# Substitutions in a minibinder against a DUF1360 protein

The target was a DUF1360 domain-containing protein from Pseudonocardiaceae: MKLETAIRAAGAAARLTRLVALDSLLDVPRSKVEIWANTRKHGENYSAEQAENDPHPIAKLITCTWCSGFWVSAAVAASAHAFGDRRMWKVAADAFGLSFLASVLVNRTND

The starting design was a 78-residue minibinder: SQKLKKLQKKLAQKFDDIQFKLIIILIIQHTGKGPEAKIIIKSLINEIIKLMKEMNELEKEYKRERFKDLKAKIKAAQ

Structure prediction before any mutation:
């Protein structure tokens, strides 16, 4: 994989992982999916300990940055390998990568 | 809710810092040569490990606060 494609993939993966696990934009749908999944596994009145120690795999995936980060990165790396020379892939990856860099800059100005 | 948003922002900041340092390591691995590049990469890895430990502790607190908030919202909706 060329360095240019790898940088695009890394930036895009970082932005997508953050979107899935940490961005406040998705707080409501993330919460609904998490509750649905843990309710299905443990029942409607599940405890914090059950959710923390034995979460439903879907709930774990969307709330754990390292868990979602691994799968997002694998998917992005696979797409980069298969389609990294394609214009549409480069445009999509650049959009997410620029959003990631903007986030880094905003974080530094707020610190 | 306000505490939850603060924790979420802190987690996002540490995550962004870690990912940016990983991209820098990627660039150095491709372009850098010799022992100087290796020293810089090792320093960045050490910083990333420290940030990961800090993020893991924040994530534990964030998940507990998130669960309390979610349960309250579900109960109020019922």
């Amino acid at each position: 994989m060329k360095l240019e494609t790898a940088i695009r993939a890394a930036g895009a993966a970082a932005r997508l992982t953050r979107l899935v696990a940490l961005d406040s934009l998705l707080d409501v749908p993330r919460s609904k999916v998490e509750i649905w999944a843990n309710t299905r596994k443990h029942g409607e009145n599940y405890s914090a300990e059950q959710a923390e120690n034995d979460p439903h795999p879907i709930a774990k995936l969307i709330t754990c940055t390292w868990c979602s980060g691994f799968w997002v990165s694998a998917a992005v790396a696979a797409s980069a390998h298969a389609f990294g020379d394609r214009r549409m892939w480069k445009v999509a990856a650049d959009a997410f990568g620029l959003s990631f860099l903007a986030s880094v800059l905003v974080n530094r100005t707020n610190d | 809710s306000q505490k939850l948003k603060k924790l979420q922002k802190k987690l996002a900041q540490k995550f962004d810092d870690i990912q940016f340092k990983l991209i820098i390591i990627l660039i150095i691995q491709h372009t850098g040569k010799g022992p100087e590049a290796k020293i810089i990469i090792k320093s960045l890895i050490n910083e990333i490990i420290k940030l990961m430990k800090e993020m893991n502790e924040l994530e534990k607190e964030y998940k507990r606060e998130r669960f309390k908030d979610l349960k309250a919202k579900i109960k109020a909706a019922q």

Let's begin with the site. The binder's first helix lay across a largely nonpolar target surface including Ala6, Ile7, Ala10, Ala14, Leu22 and Phe100, with Arg18, Asp27 and Asn107 offering polar contacts. Its second helix reached the target's Trp66, Glu34, Ile35 and the loop around Tyr46. Every structure and outcome here came from computation, and none was measured at the bench.

Mutant 1. Introduced into the binder, Q13K+D17E improved the predicted affinity. Lys13 packed against the target's Asn107, as glutamine had. Asp17 had only grazed the target's Arg108, whereas the longer Glu17 formed a salt bridge with it, and the binder's Phe20 now met that arginine too. Extra reach plausibly helped, though the substitutions were not tested separately. Both were kept.

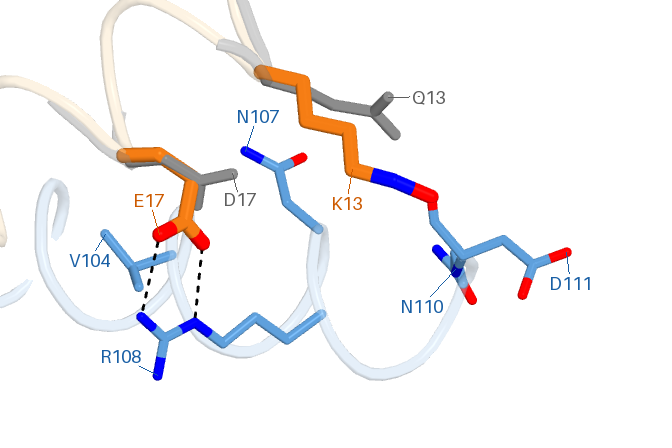
Q13K+D17E near the target's Asn107, Arg108 and Asp111, with old side chains gray, new ones orange and target residues blue. Dashes in these pictures mark polar contacts in a single prediction; the description keeps to bonds found in a majority of the models.

Mutant 2. For Q8F+M55Q+K71F, the prediction came out worse than for the best design so far. Gln8 had hydrogen-bonded to the target's Asp27 and Leu22 backbone, which phenylalanine cannot do. Met55 had rested on the target's Thr65 and Trp66, while Lys71 had skimmed Tyr46. No reliable pose emerged, so the cause remained uncertain.

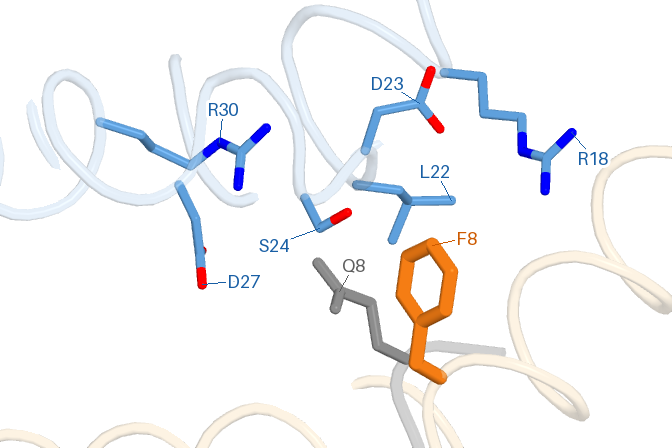
Q8F beside the target's Leu22, Ser24 and Asp27.

Mutant 3. It seemed from the prediction that K13R+F15Y+R66Y bound less strongly than the best design so far. Lys13 had touched the target's Asn107, Phe15 had covered a patch around Ala14 and Arg18, and Arg66 had paired with Glu34. Tyrosine cannot replace that salt bridge, but the model could not place this mutant confidently.

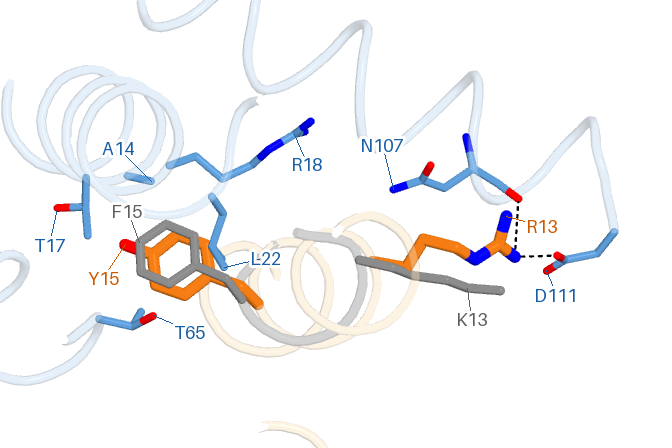
F15Y and K13R with the target's Ala14, Arg18, Leu22 and Asn107.

Mutant 4. I'd call Q8R+D16E a loser for predicted binding. Asp16 had formed a salt bridge with the target's Arg18 and hydrogen bonds with Ser103 and Asn107. Glutamate keeps the charge but carries it farther out, and arginine likewise outreaches Gln8. Either might have upset a close polar fit, though no dependable pose showed this.

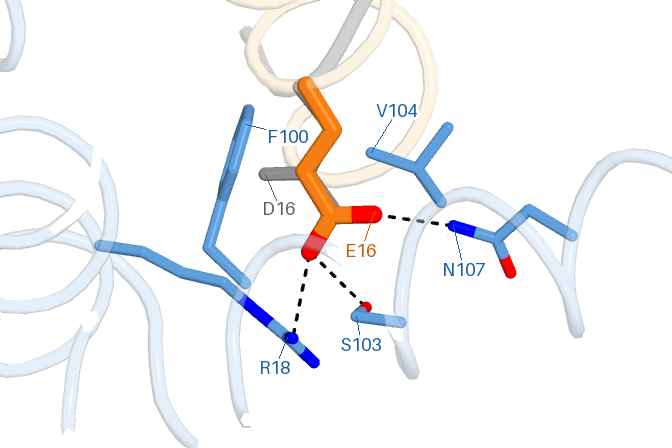
D16E among the target's Arg18, Ser103 and Asn107.

Mutant 5. With the best design so far as the baseline, L11V+D16W+F67K sharply lowered the computed affinity. Leu11 had packed on the target's Leu22, and Phe67 on Tyr46, Ser47 and Ala48. Tryptophan put a bulky, uncharged ring where Asp16 had paired with the target's Arg18. That was a likely liability, but the pose was unresolved.

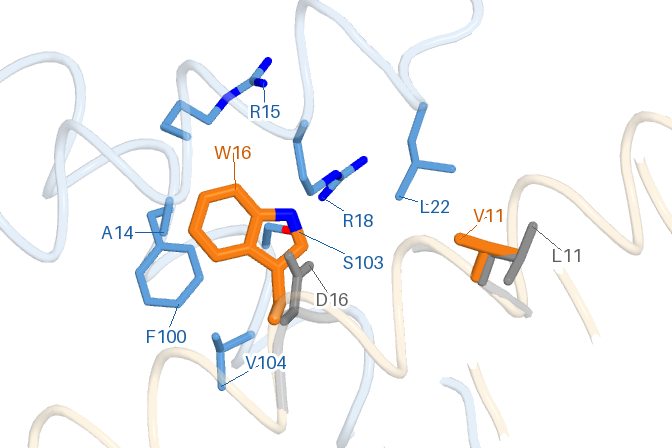
D16W and L11V, laid onto the earlier design's pose, near the target's Arg18, Leu22 and Phe100.

Mutant 6. The A12L+L26V+N56R mutant was predicted to bind far worse. Ala12 had sat just within reach of the target's Arg18, Leu26 had packed on Ala6 and Ile7, and Asn56 had hydrogen-bonded to Trp66. Crowding at positions 12 and 56 or lost reach at 26 were all possible, with no trustworthy pose to distinguish them.

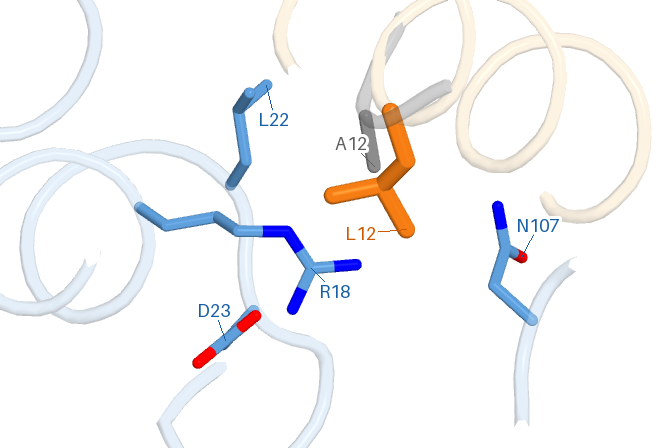
A12L near the target's Arg18, Leu22 and Asn107.

Mutant 7. Putting Q19H+F67A+K71M into the binder improved its modelled affinity. His19 kept glutamine's contacts with the target's Ala14 and Phe100. Of Phe67's contacts, alanine retained only Ala48, but Met71 now covered the target's Tyr46, Ser47 and Ala48, where lysine had hardly made contact. Methionine appeared to take over the ring's job, while the binder's Arg64 and Leu70 gained contacts with the target's Glu52 and Glu34. All three substitutions went forward.

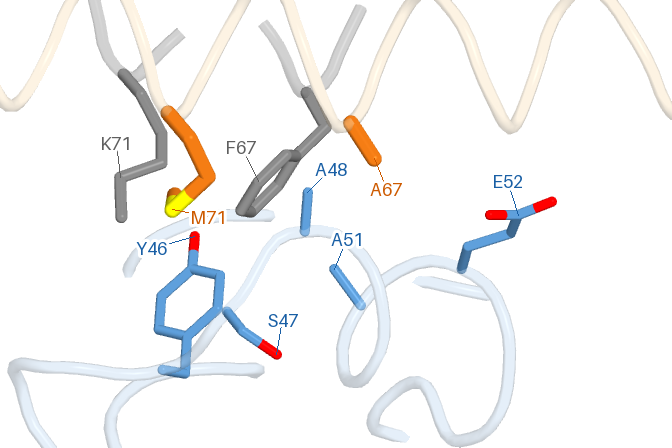
F67A and K71M against the target's Tyr46, Ser47 and Ala48.

Mutant 8. For Q8T+F15L+E17P, the prediction was far worse than for the best design so far. Thr8 still touched the target's Leu22 but lost both of glutamine's hydrogen bonds. Leu15 scarcely reached the patch that phenylalanine had covered. Pro17 gave up the salt bridge to the target's Arg108, and proline also tends to disrupt helices. Any of these could have contributed.

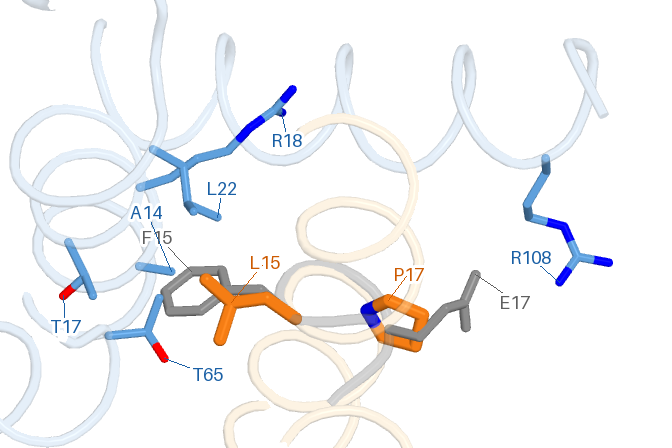
F15L and E17P with the target's Ala14, Arg18 and Arg108.

Mutant 9. It seemed that Q8L bound less strongly in the model than the best design so far. Leucine still packed on the target's Leu22, but the hydrogen bonds to that residue's backbone and to Asp27 disappeared. Because this substitution came alone, it suggested that glutamine's amide mattered, consistent with the earlier losses involving position 8.

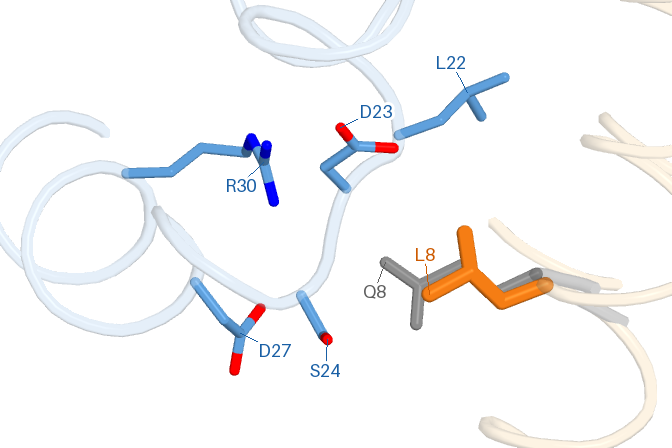
Q8L beside the target's Leu22, Ser24 and Asp27.

Mutant 10. I'd call F15H a winner for predicted binding. Histidine stayed against the target's Thr17 and Arg18, gave up packing on Leu22 and Thr65, and added a hydrogen bond to the Ala14 backbone. A compact ring with a well-placed polar nitrogen apparently suited this spot, something neither tyrosine nor leucine had offered. His15 was retained.

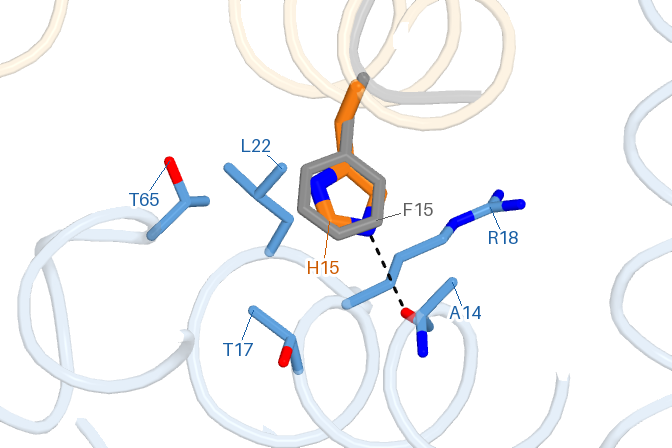
F15H against the target's Ala14, Thr17 and Arg18.

Mutant 11. Against the best design so far, K21L+R66K greatly lowered the predicted affinity. Leu21 removed a positive charge near the target's Arg108, yet the binder's Glu17 and Phe20 both lost hold of that arginine. Lys66 preserved the salt bridge to the target's Glu34 but lost arginine's packing and its hydrogen bond to Ser31. Charge alone may have been insufficient there, although either substitution could have been responsible.

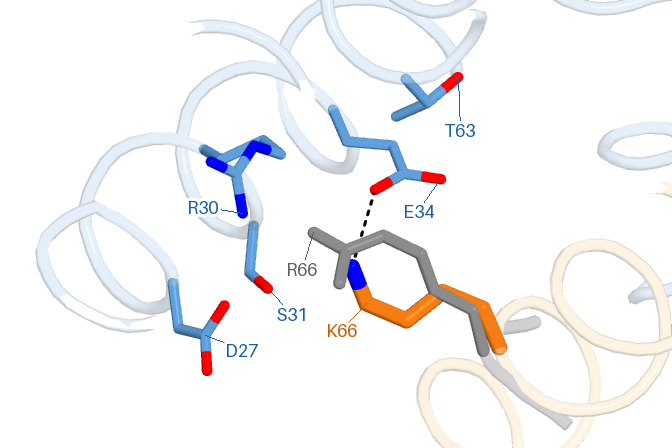
R66K near the target's Ser31, Glu34 and Thr63.

Mutant 12. The R66L mutant was predicted to bind far worse. Leucine still packed on the target's Glu34 and Thr63, but the salt bridge and the Ser31 hydrogen bond were gone, as was the binder's His15 hydrogen bond. Taken with the lysine mutant, this suggested that position 66 needed arginine's combination of charge, reach and hydrogen bonding, despite the target's positive Arg30 nearby.

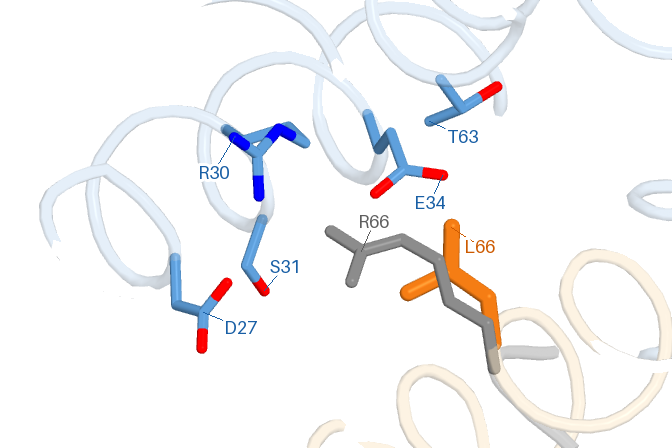
R66L with the target's Arg30, Ser31, Glu34 and Thr63.

Mutant 13. Introduced into the binder, I23V+L26I compromised the computed affinity. Ile23 had packed on the target's Ala10 and Phe100, and Leu26 on Ala6 and Ile7. Both replacements only brushed the surface, and the binder's Phe20 lost its Phe100 contact. Staying hydrophobic was apparently not enough when the side chains fell short.

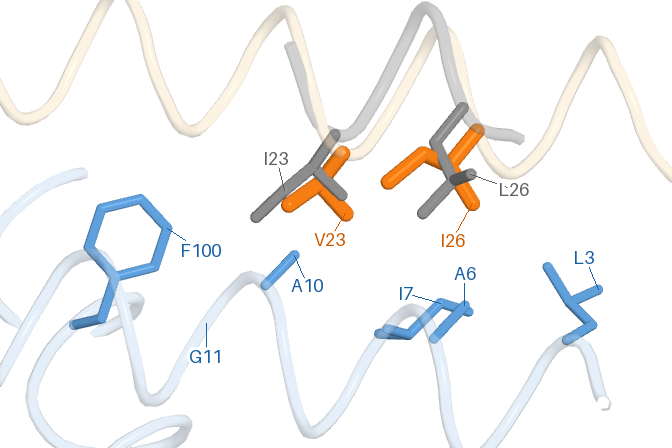
L26I and I23V facing the target's Ala6, Ile7, Ala10 and Phe100.

Mutant 14. With F20L+K60N, the prediction was worse than for the best design so far. Phe20 had spread over the target's Phe100, Leu101, Val104 and Arg108, whereas leucine made only glancing contacts. Asn60 lost lysine's marginal contact with the target's Glu52. The missing aromatic surface was the likelier cause, though it was not isolated.

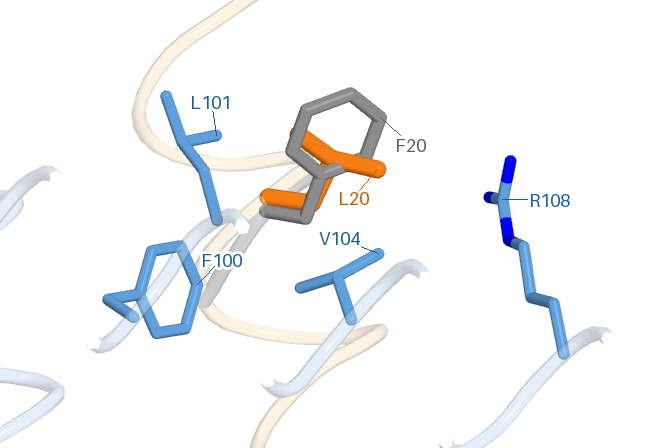
F20L near the target's Phe100, Leu101, Val104 and Arg108.

Mutant 15. It seemed from the model that K13V+I74Q bound about as strongly as the best design so far. Val13 kept the contact with the target's Asn107, while Gln74 only skimmed Ile35 and Tyr46, where isoleucine had packed. Two hydrogen bonds also vanished elsewhere, so the contacts did not explain the tie. Neither substitution was adopted.

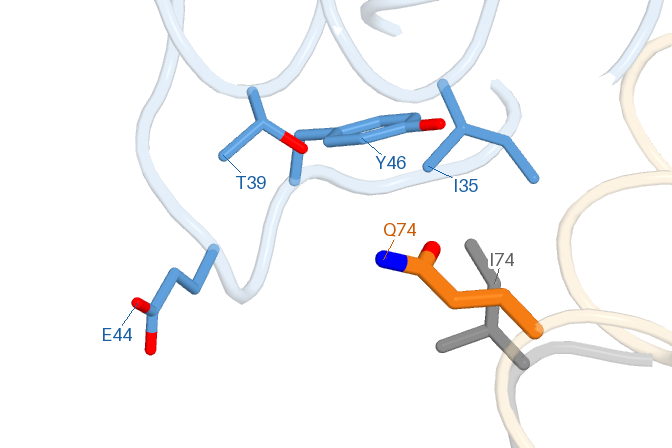
I74Q among the target's Ile35, Thr39, Glu44 and Tyr46.

Mutant 16. I'd call L26S a loser for predicted binding. Small, polar serine abandoned leucine's packing on the target's Ala6 and Ile7 and just grazed Leu3. This single substitution supported the idea that position 26 needed a nonpolar side chain with enough reach.

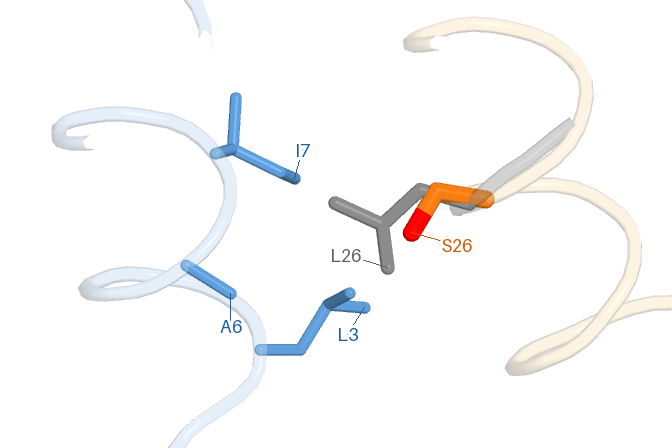
L26S opposite the target's Leu3, Ala6 and Ile7.

Mutant 17. Relative to the best design so far, L22K+L26M+I74K raised the predicted affinity. The binder's position 22 had no lasting target contact before or after. Met26 preserved the packing on the target's Ala6 and Ile7. Lys74 still lay against the target's Ile35 and Tyr46, and added a hydrogen bond to the Glu44 backbone. That bond may have helped, though no substitution could be credited alone. All three were carried forward.

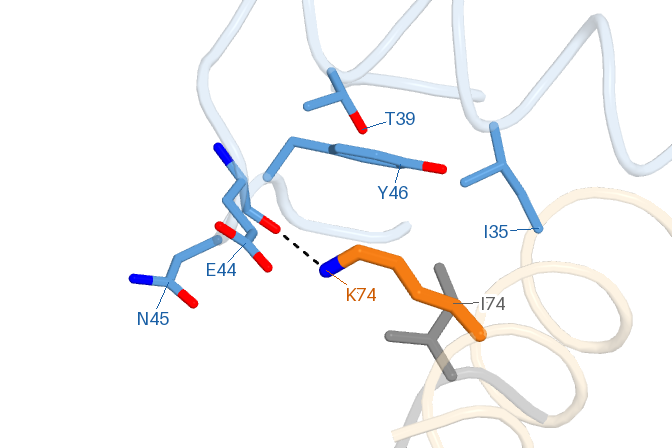
I74K beside the target's Ile35, Glu44 and Tyr46.

Mutant 18. The K13Q+M26Q+K74I mutant was predicted to bind far worse. Lys13 had by now formed a salt bridge with the target's Asp111, which glutamine lost. Gln26, similar to methionine in length but polar, made only faint contact. Ile74 kept the target's Ile35 but lost Tyr46 and the Glu44 hydrogen bond. Since positions 13 and 74 had tolerated change before, I suspected position 26 most.

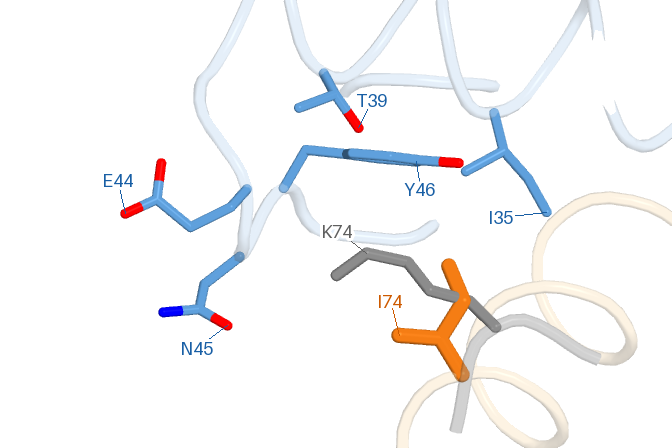
K74I with the target's Ile35, Glu44 and Tyr46.

Mutant 19. Introducing K6R conserved the modelled affinity. Neither side chain made a persistent contact with the target, and the charge was unchanged, which plausibly explained the tie. Lys6 stayed.

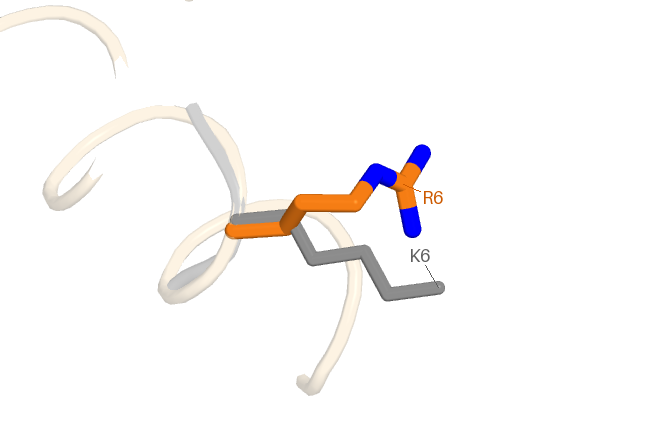
K6R, with no target residue close enough to be drawn.

The best design overall was mutant 17, carrying Q13K+F15H+D17E+Q19H+L22K+L26M+F67A+K71M+I74K. It was predicted to bind far better than the start, with a confidently modelled interface.

Its sequence was: SQKLKKLQKKLAKKHDEIHFKKIIIMIIQHTGKGPEAKIIIKSLINEIIKLMKEMNELEKEYKRERAKDLMAKKKAAQ

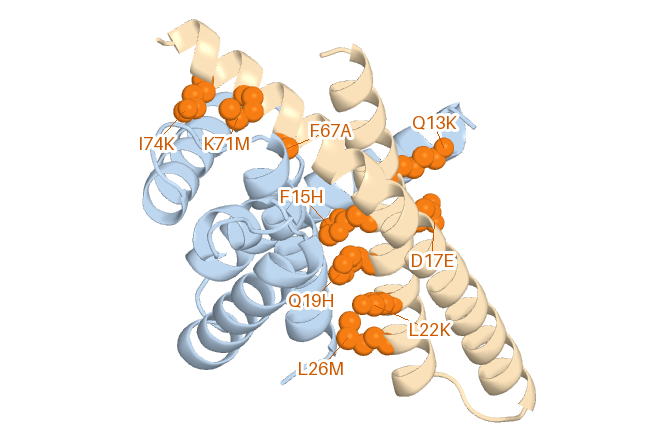
The whole final complex, with the target pale blue, the binder pale orange and side chains that differ from the start as orange spheres.

So what did this target want from a binder? On the first helix, the predictions favored precisely placed polar groups: Gln8 for the target's Asp27 and Leu22 backbone, His15 for the Ala14 backbone, Asp16 for Arg18 and Glu17 for Arg108. Farther along, they favored an aromatic Phe20 over the target's Phe100 and Val104, then Ile23 and leucine or methionine at 26 against the nonpolar surface around Ile7 and Ala10.

On the second helix, they favored Arg66 opposite the target's Glu34, Met71 together with a small Ala67 at the Tyr46 loop, and Lys74 reaching the Glu44 backbone. The clearest evidence concerned binder positions 8, 15, 26 and 66, each of which was changed alone; the other preferences rested on combinations.

Finally, the predictions argued against trading the hydrogen bonds of Gln8 or Arg66 for hydrophobic contact, enlarging Asp16, placing proline in the first helix, shrinking the side chains at 20, 23 and 26, or making position 26 polar.